User: The target is a 6-pyruvoyl tetrahydropterin synthase family protein from a Thermoplasmatota archaeon: MNSIRLELDGWEKSITFSACHILPGHEKCGRMHGHNYAIHLRIEGEPKGKGVVYDFVPIKTKLKEIAERFDHGVLIPAGSENVNIKEDEVLFEIEEDRYIFPKTDSIIMDLERTTAEYLAKYILEKIIEEMRFPDNIKAVEIGVDESRGQGAWARRELDE

The starting binder is a nanobody: QVQLVESGGRLVQTGGSLRLSCAASGDLSLVVLFGWFRQAPGKEREFVAAIGRETGKPYYADSVAGRFTISRDNAKNTVALQMNSLKPEDTAIYYCAAEPQVGRNNEYQYWGQGTQVTVSS

Predicted complex (target, then binder):
């Protein structure tokens, strides 16, 4: 009946990364720019056994690994029509502008856009695919901030 | 740990068509791209095509664009390469590969054993 919400604040726990990207279709955001991002976690569930809802250690470690993967790179949406991935480079074309990045500087992500909303969904999907949650856990949420106080959240209800 | 097994390589005549298949198993949640590479005798392995695991967007090397089509079957975790208008220059061992979401090294880390394609005059 009563759910408890657990939270990890990415800013306070240093689950952060610095990266840049290009957002097609926006006059100003269509220029290359960057952010300092943070990844946040919320877990909802009921206490079990000894009053514990969930052990943070494995998922906190996973989130730090994800943040480190994205750090100091160019976020590349592999599903974008603006993107062409070559053997050693990534081409990003917007109207008349062409950007060419070394593939080694590119963080290739299997998603359509690199907005905070899409990044939050992407990371949440990876967590759901890679982690196991006991049946007392009702929901998992991932937040992605592009700056302190500005971000997006994605949520997955865990049935059963 | 991802396992990849190719099939479908054989001898075909110039101008012919061939379909390669790659069965993927293991922890596929770590895979961003599936790809096909090829290696002719005495040459370096070269990129042929790739496809996003989730998005399904394909990418091709210039040498095969318009002739080859990469696709995936989500239900069976298979990746296929349809090769049309084959040329003797397409003769090679074809490898299925998977690129995990790992660091800044956007390299394919999982490889199949390869399947031989031979295109004769």

Where do they meet?

Expert: The binder's CDR2 lies along target residues 78 to 85 and Asp110. CDR1 reaches the target's Ile108, Lys126, Glu129 and Glu130, CDR3 meets its Arg69, Lys103 and Tyr122, and the framework touches its Lys86 and Glu87. Numbering is sequential along each chain. All structures and outcomes here are computed predictions, not measurements. Each step edits the incumbent, the best binder so far, and is judged against it.

User: Characterise the binding outcome of Ser29His in CDR1.

Expert: Predicted binding is about unchanged. Ser29 rests against target Glu129 and makes a backbone hydrogen bond to target Lys126. Histidine loses that bond but reaches Glu130 as well as Glu129, which may be an even trade. The starting design remains the incumbent.

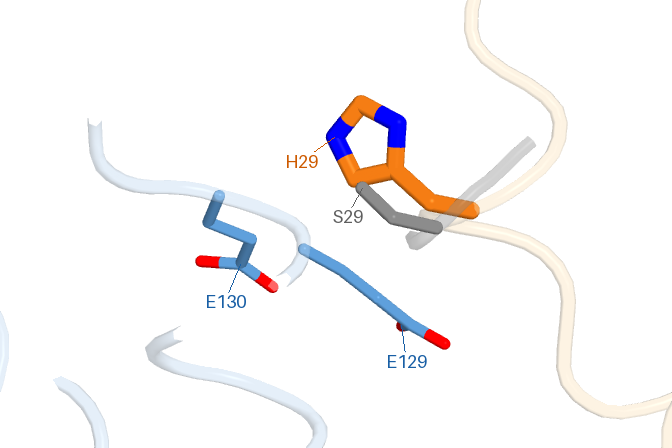
Ser29His beside target Glu129 and Glu130, with the old side chain gray, the new one orange and target residues blue. Each close-up shows one of several predicted models, with close polar atoms joined by dashes; some don't hold up in repeat predictions, and the text doesn't count them.

User: How would binding shift if the binder took on Ser29Gly and, in CDR2, Glu54Tyr?

Expert: It is predicted to weaken. Gly29 keeps the bond to target Lys126 but has no side chain to meet Glu129. Tyr54 replaces a like-charge encounter with that glutamate by a hydrogen bond, which looks helpful, yet binder Lys57 and Tyr59 lose contact with target Ser80 and Val83, respectively. Neither edit can be blamed alone, and both are dropped.

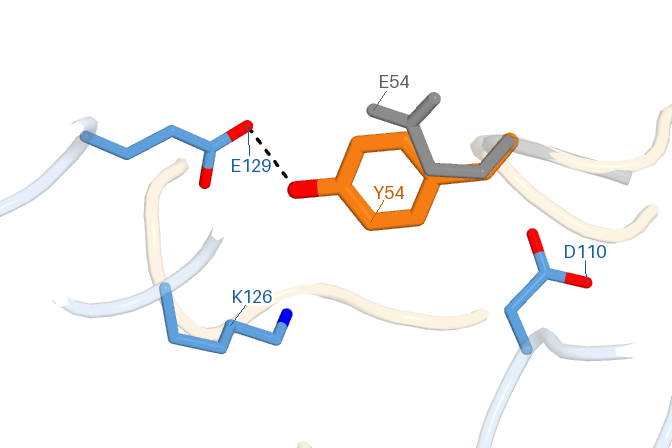
Glu54Tyr with target Asp110, Lys126 and Glu129.

User: Are Glu99Arg and Tyr108Val, both in CDR3, expected to enhance or reduce affinity?

Expert: They are expected to reduce it greatly, and no reliable complex emerges. Binder Glu99 forms a salt bridge with target Lys103, which binder Tyr108 only grazes. Arginine would put a positive charge opposite that lysine, a plausible cause, though losing the aromatic ring could also matter. The incumbent stands.

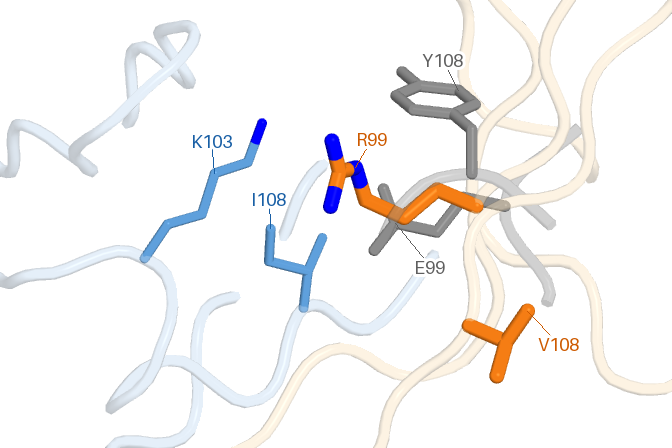
Glu99Arg and Tyr108Val near target Lys103 and Ile108.

User: Does Tyr59Ile in CDR2 make a better or a worse binder?

Expert: A worse one, by prediction. Tyrosine hydrogen-bonds to the backbone of target Ala78 and lies across Ala78, Val83, Asn84 and Ile85. Isoleucine, shorter and without a hydroxyl, touches only Ala78. Contacts shift elsewhere too, with binder Arg45 gaining a salt bridge to target Glu87, but apparently without compensating. Tyr59 stays.

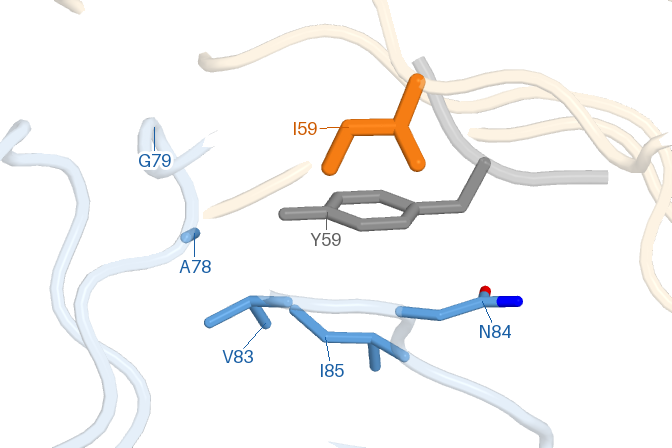
Tyr59Ile with target Ala78, Gly79, Val83, Asn84 and Ile85.

User: Does Gly52Leu in CDR2 reduce binding?

Expert: No, it increases predicted binding by a large margin. Glycine scarcely reaches target Asp110, whereas leucine nestles against both Asp110 and Ala78, probably filling vacant space. Binder Lys57 also gains a hydrogen bond to the Ala78 backbone. These gains seem to outweigh the backbone bonds lost by binder Ser29 and Arg53. The Leu52 design becomes the incumbent.

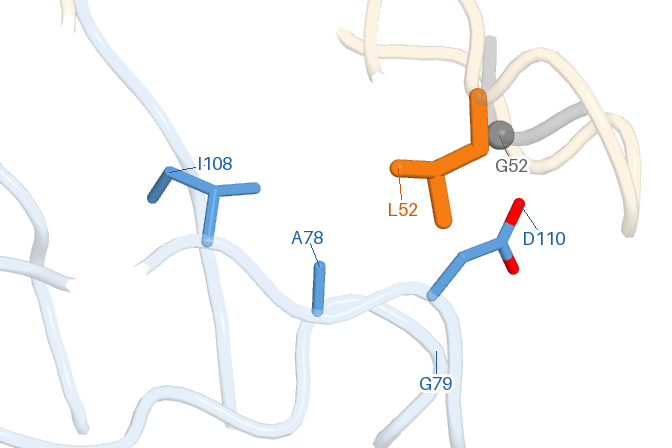
Gly52Leu among target Ala78, Gly79, Ile108 and Asp110.

User: How do Ser29Ala and Leu52Ile change affinity?

Expert: They lower predicted affinity sharply, leaving the binding position uncertain. In the incumbent, Ser29 touches target Glu129, and Leu52 meets target Ala78 and Asp110. Alanine removes a hydroxyl, while isoleucine branches nearer the backbone and may fit differently. Their effects cannot be separated, and neither is kept.

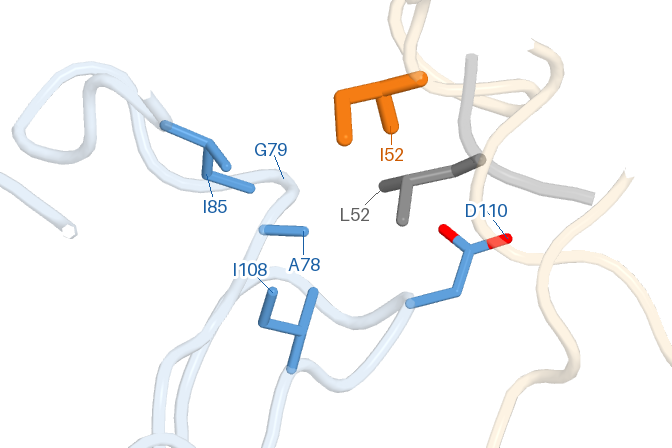
Leu52Ile among target Ala78, Gly79, Ile85, Ile108 and Asp110.

User: Characterise the outcome of Leu33Ala in CDR1.

Expert: Predicted binding is severely impaired, with no dependable docking. In the incumbent, Leu33 makes a hydrophobic contact with target Ile108. Alanine's methyl group is probably too short to maintain it, and may also give the binder's loops less support. Leu33 is retained.

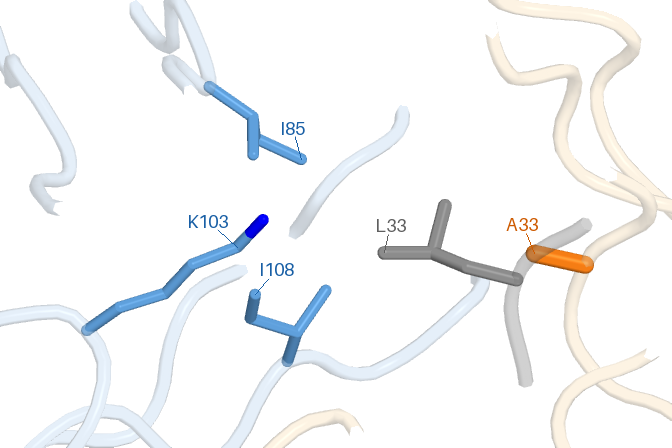
Leu33Ala near target Ile85, Lys103 and Ile108.

User: How would binding shift with Lys57Glu in CDR2?

Expert: It is expected to weaken greatly, and the binder cannot be placed with confidence. Lys57 lies against target Gly79 and hydrogen-bonds to the backbone of Ala78, Ser80 and Val83. A lysine's ammonium group suits a cluster of carbonyl oxygens, whereas glutamate cannot donate to them and would probably be repelled. Lys57 stays.

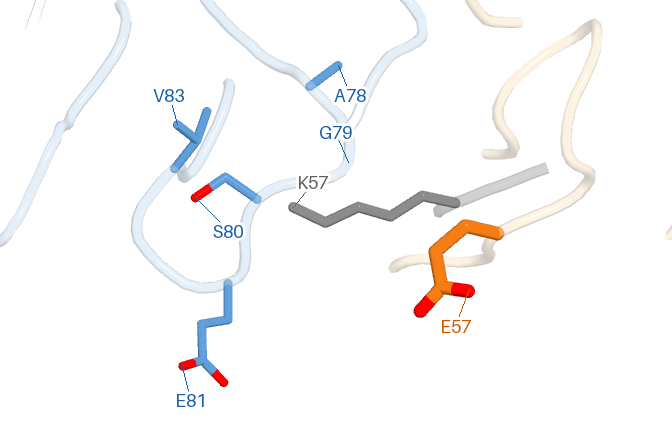
Lys57Glu with target Ala78, Gly79, Ser80, Glu81 and Val83.

User: Is Leu52Thr expected to enhance or reduce affinity?

Expert: It is expected to do neither. Threonine keeps leucine's contact with target Ala78 but not with Asp110. Binder Ser29 and Arg53 regain their backbone bonds, while Lys57 loses its bond to Ala78. Covering Ala78 may therefore be the useful feature both side chains share. Threonine also branches next to the backbone, so that feature alone is unlikely to explain the earlier isoleucine pair. The incumbent keeps Leu52.

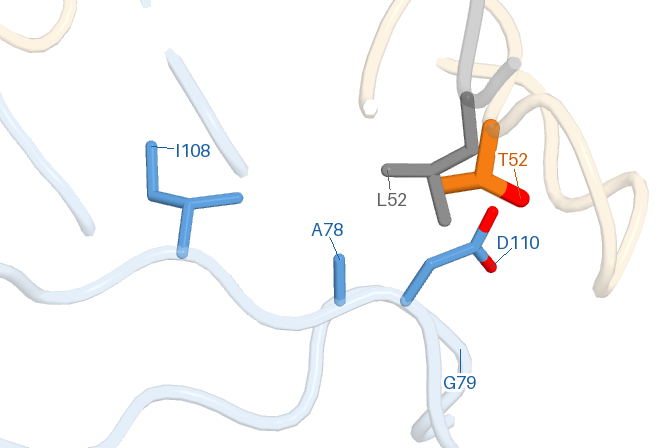
Leu52Thr among target Ala78, Gly79, Ile108 and Asp110.

User: Do Leu30Tyr and Val32Leu in CDR1 give a better or a worse binder?

Expert: A much worse one in the model. Tyr30 only brushes target Glu130, much as leucine does, and Leu32 adds target Asp110 to valine's contact with Ile108. The notable losses lie in CDR3: binder Glu99 and Asn106 lose bonds to target Lys103, and Gln101 trades its bond to target Ile108 for one to Lys126. The added bulk may displace that loop. Both edits are discarded.

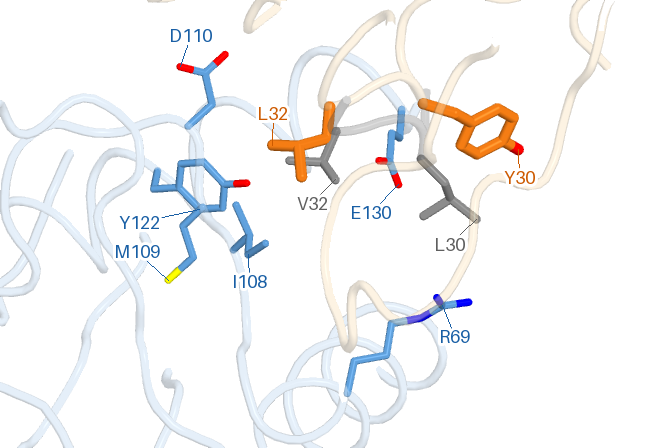
Val32Leu and Leu30Tyr with target Arg69, Ile108, Met109, Asp110, Tyr122 and Glu130.

User: Do Val32Met and Glu54Lys reduce binding?

Expert: Yes, predicted binding falls. Met32 touches target Ile108 as valine does, and Lys54 turns a like-charge encounter into salt bridges with target Glu125 and Glu129. However, binder Glu99 loses its bridge to target Lys103, and binder Phe47 leaves target Glu87. New salt bridges may not repay losses elsewhere. The incumbent is unchanged.

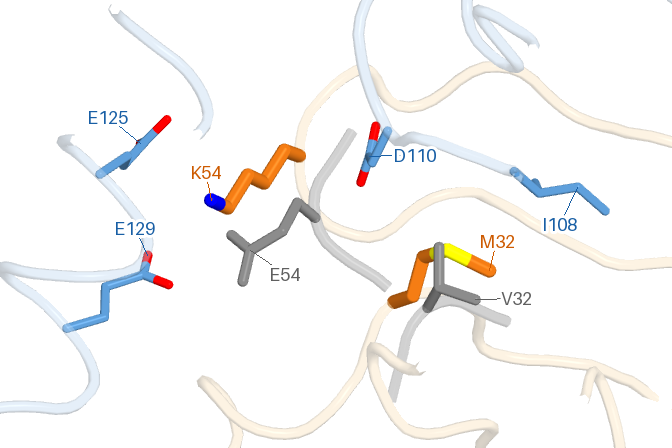
Glu54Lys and Val32Met with target Ile108, Asp110, Glu125 and Glu129.

User: How does Tyr59Ile change affinity now that Leu52 is present?

Expert: It lowers predicted affinity steeply, this time leaving no trustworthy arrangement of the pair. Tyr59 here bonds to the backbone of target Ala78 and covers Asn84 and Ile85. Isoleucine lacks the hydroxyl and the reach, and Leu52 does not appear to make up for them. Tyrosine remains.

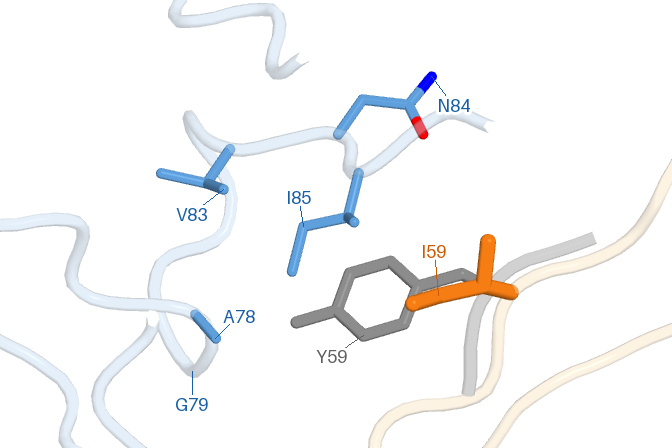
Tyr59Ile in the Leu52 design, with target Ala78, Gly79, Val83, Asn84 and Ile85.

User: Characterise the outcome of Glu54Asp with Gly56Glu, both in CDR2.

Expert: Predicted binding improves. Asp54 keeps the backbone bond to target Asp110 and no longer sits near target Glu129, though its charge is now close to Asp110. Binder Arg53 regains its own backbone bond to Asp110. Position 56 makes no lasting contact either way. A better-seated loop is possible, but the contacts do not reveal which edit helps. Both enter the new incumbent.

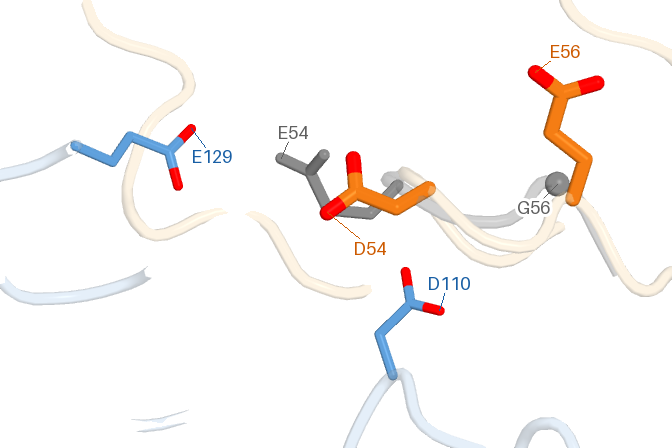
Glu54Asp and Gly56Glu near target Asp110 and Glu129.

User: How would binding shift with Tyr59Leu?

Expert: The prediction is far weaker binding. Leucine keeps contact with target Ile85 but loses Asn84 and the bond to Ala78. Binder Leu33, Phe47 and Asp62 also lose their respective target partners, Ile108, Glu87 and Lys86. As with isoleucine, hydrophobic bulk seems a poor substitute for a ring tipped with a hydroxyl. The edit is not adopted.

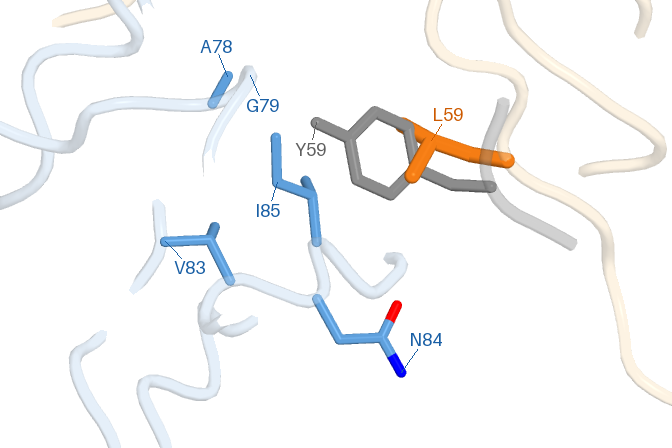
Tyr59Leu with target Ala78, Gly79, Val83, Asn84 and Ile85.

User: Are Leu52Asn and, in CDR3, Asn105Asp expected to enhance or reduce affinity?

Expert: They are expected to reduce it heavily, with no well-defined complex. A polar amide may be a poor replacement for leucine against target Ala78 and Asp110. Binder Asn105 has no consistent target contact, but an added charge there could still matter, so the cause is unresolved. The incumbent holds.

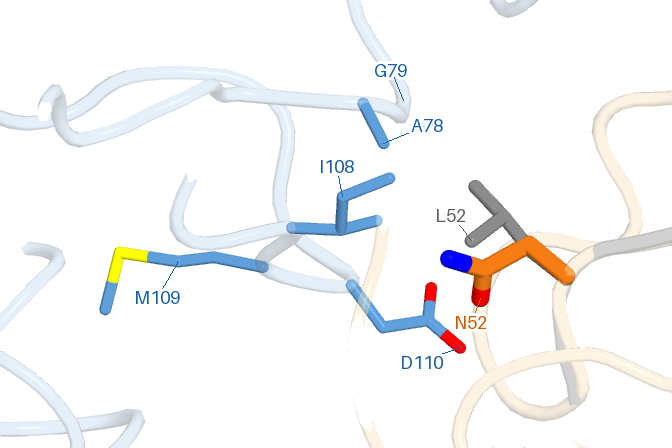
Leu52Asn laid onto the incumbent's pose, with target Ala78, Gly79, Ile108, Met109 and Asp110.

User: Do Asp54Arg and Glu56Arg make a better or a worse binder?

Expert: A far worse one, as modelled. Arg54 keeps the backbone bond to target Asp110 and leans against it, but forms no salt bridge despite the acidic surroundings. Arg56, like the glutamate, finds no stable partner. Binder Val32 loses target Ile108, while binder Arg104 gains target His72. These shifts do not clearly explain so large a drop. Both edits are rejected.

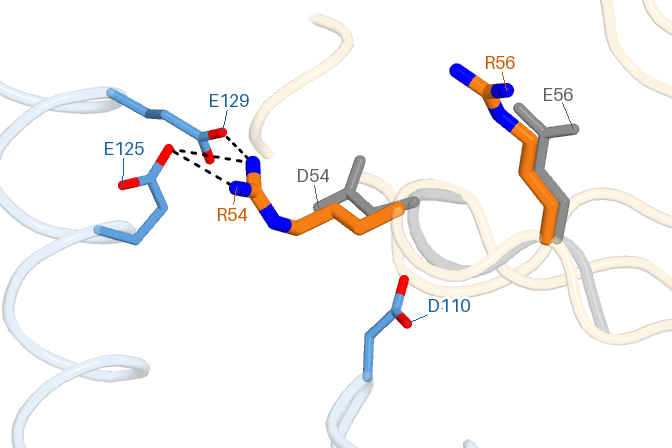
Asp54Arg and Glu56Arg near target Asp110, Glu125 and Glu129.

User: Does Lys57Tyr reduce binding?

Expert: Yes, predicted binding drops greatly, and no convincing bound structure appears. Tyrosine can donate a hydrogen bond, but its rigid, neutral ring probably cannot match lysine's hold on the backbone of target Ala78, Ser80 and Val83. Together with the glutamate result, this suggests a need for a flexible, positively charged donor. Lys57 is kept.

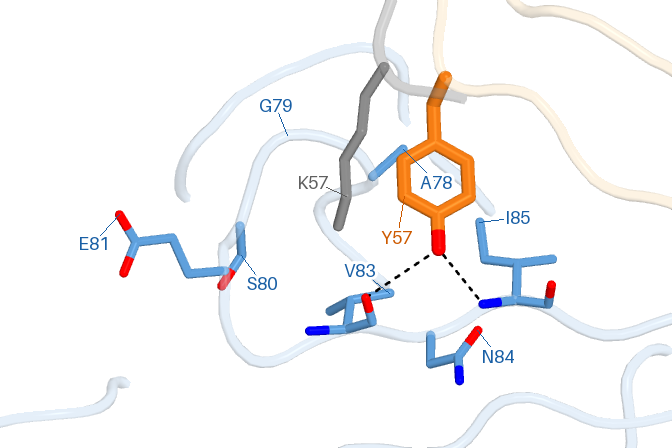
Lys57Tyr with target Ala78, Gly79, Ser80, Glu81, Val83, Asn84 and Ile85.

User: How does Glu99Val change affinity?

Expert: It lowers predicted affinity. Valine gives up the salt bridge to target Lys103 and makes no regular contact in its place. Binder Asn106 gains contact with target Ile108, while binder Leu33 loses it. This single edit supports the idea that Lys103 favors an acidic partner. Glu99 stays.

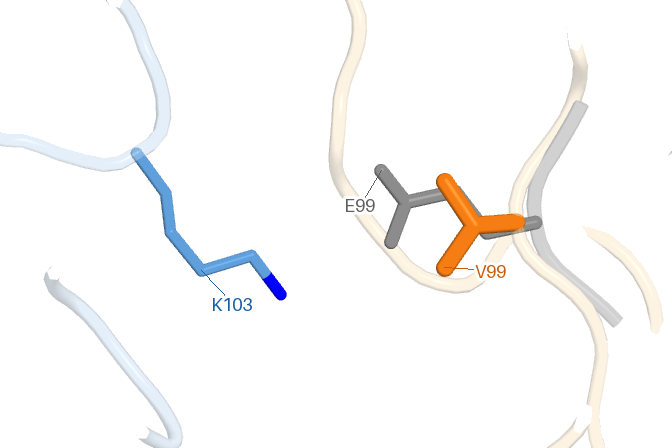
Glu99Val opposite target Lys103.

User: Which design comes out best overall?

Expert: The one carrying Gly52Leu, Glu54Asp and Gly56Glu. It is predicted to bind far better than the starting design, with a confidently modelled interface.

Its sequence is: QVQLVESGGRLVQTGGSLRLSCAASGDLSLVVLFGWFRQAPGKEREFVAAILRDTEKPYYADSVAGRFTISRDNAKNTVALQMNSLKPEDTAIYYCAAEPQVGRNNEYQYWGQGTQVTVSS

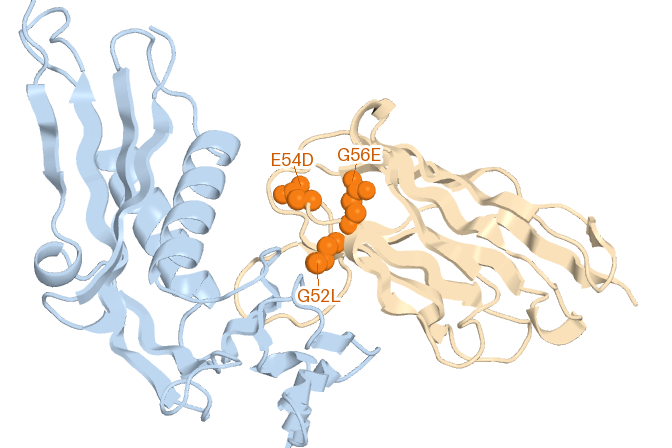
The whole final complex, with the target pale blue, the binder pale orange and side chains that differ from the start as orange spheres.

User: What does this target want from a binder?

Expert: The predictions favor a closely fitted CDR2. Binder Lys57 supplies a positive donor to the backbone of target Ala78, Ser80 and Val83, and Tyr59 supplies a hydroxyl for Ala78 and a ring for Asn84 and Ile85. Position 52 benefits from a side chain that covers Ala78, with leucine and threonine comparable. Binder residues 53 to 55 hold target Asp110 through backbone bonds, and Asp54 with Glu56 is favored as a pair.

Outside CDR2, the predictions favor hydrophobic Leu33 against target Ile108 and acidic Glu99 opposite target Lys103, while position 29 tolerates histidine. They argue against shrinking Leu33, putting an aliphatic residue at 59, or removing the charge at 57 or 99. Larger residues at 32, and tyrosine or basic residues at 54, also warrant caution, though these fare badly only as parts of paired edits. Above all, they favor filling space beside Ala78 while keeping those anchors in place.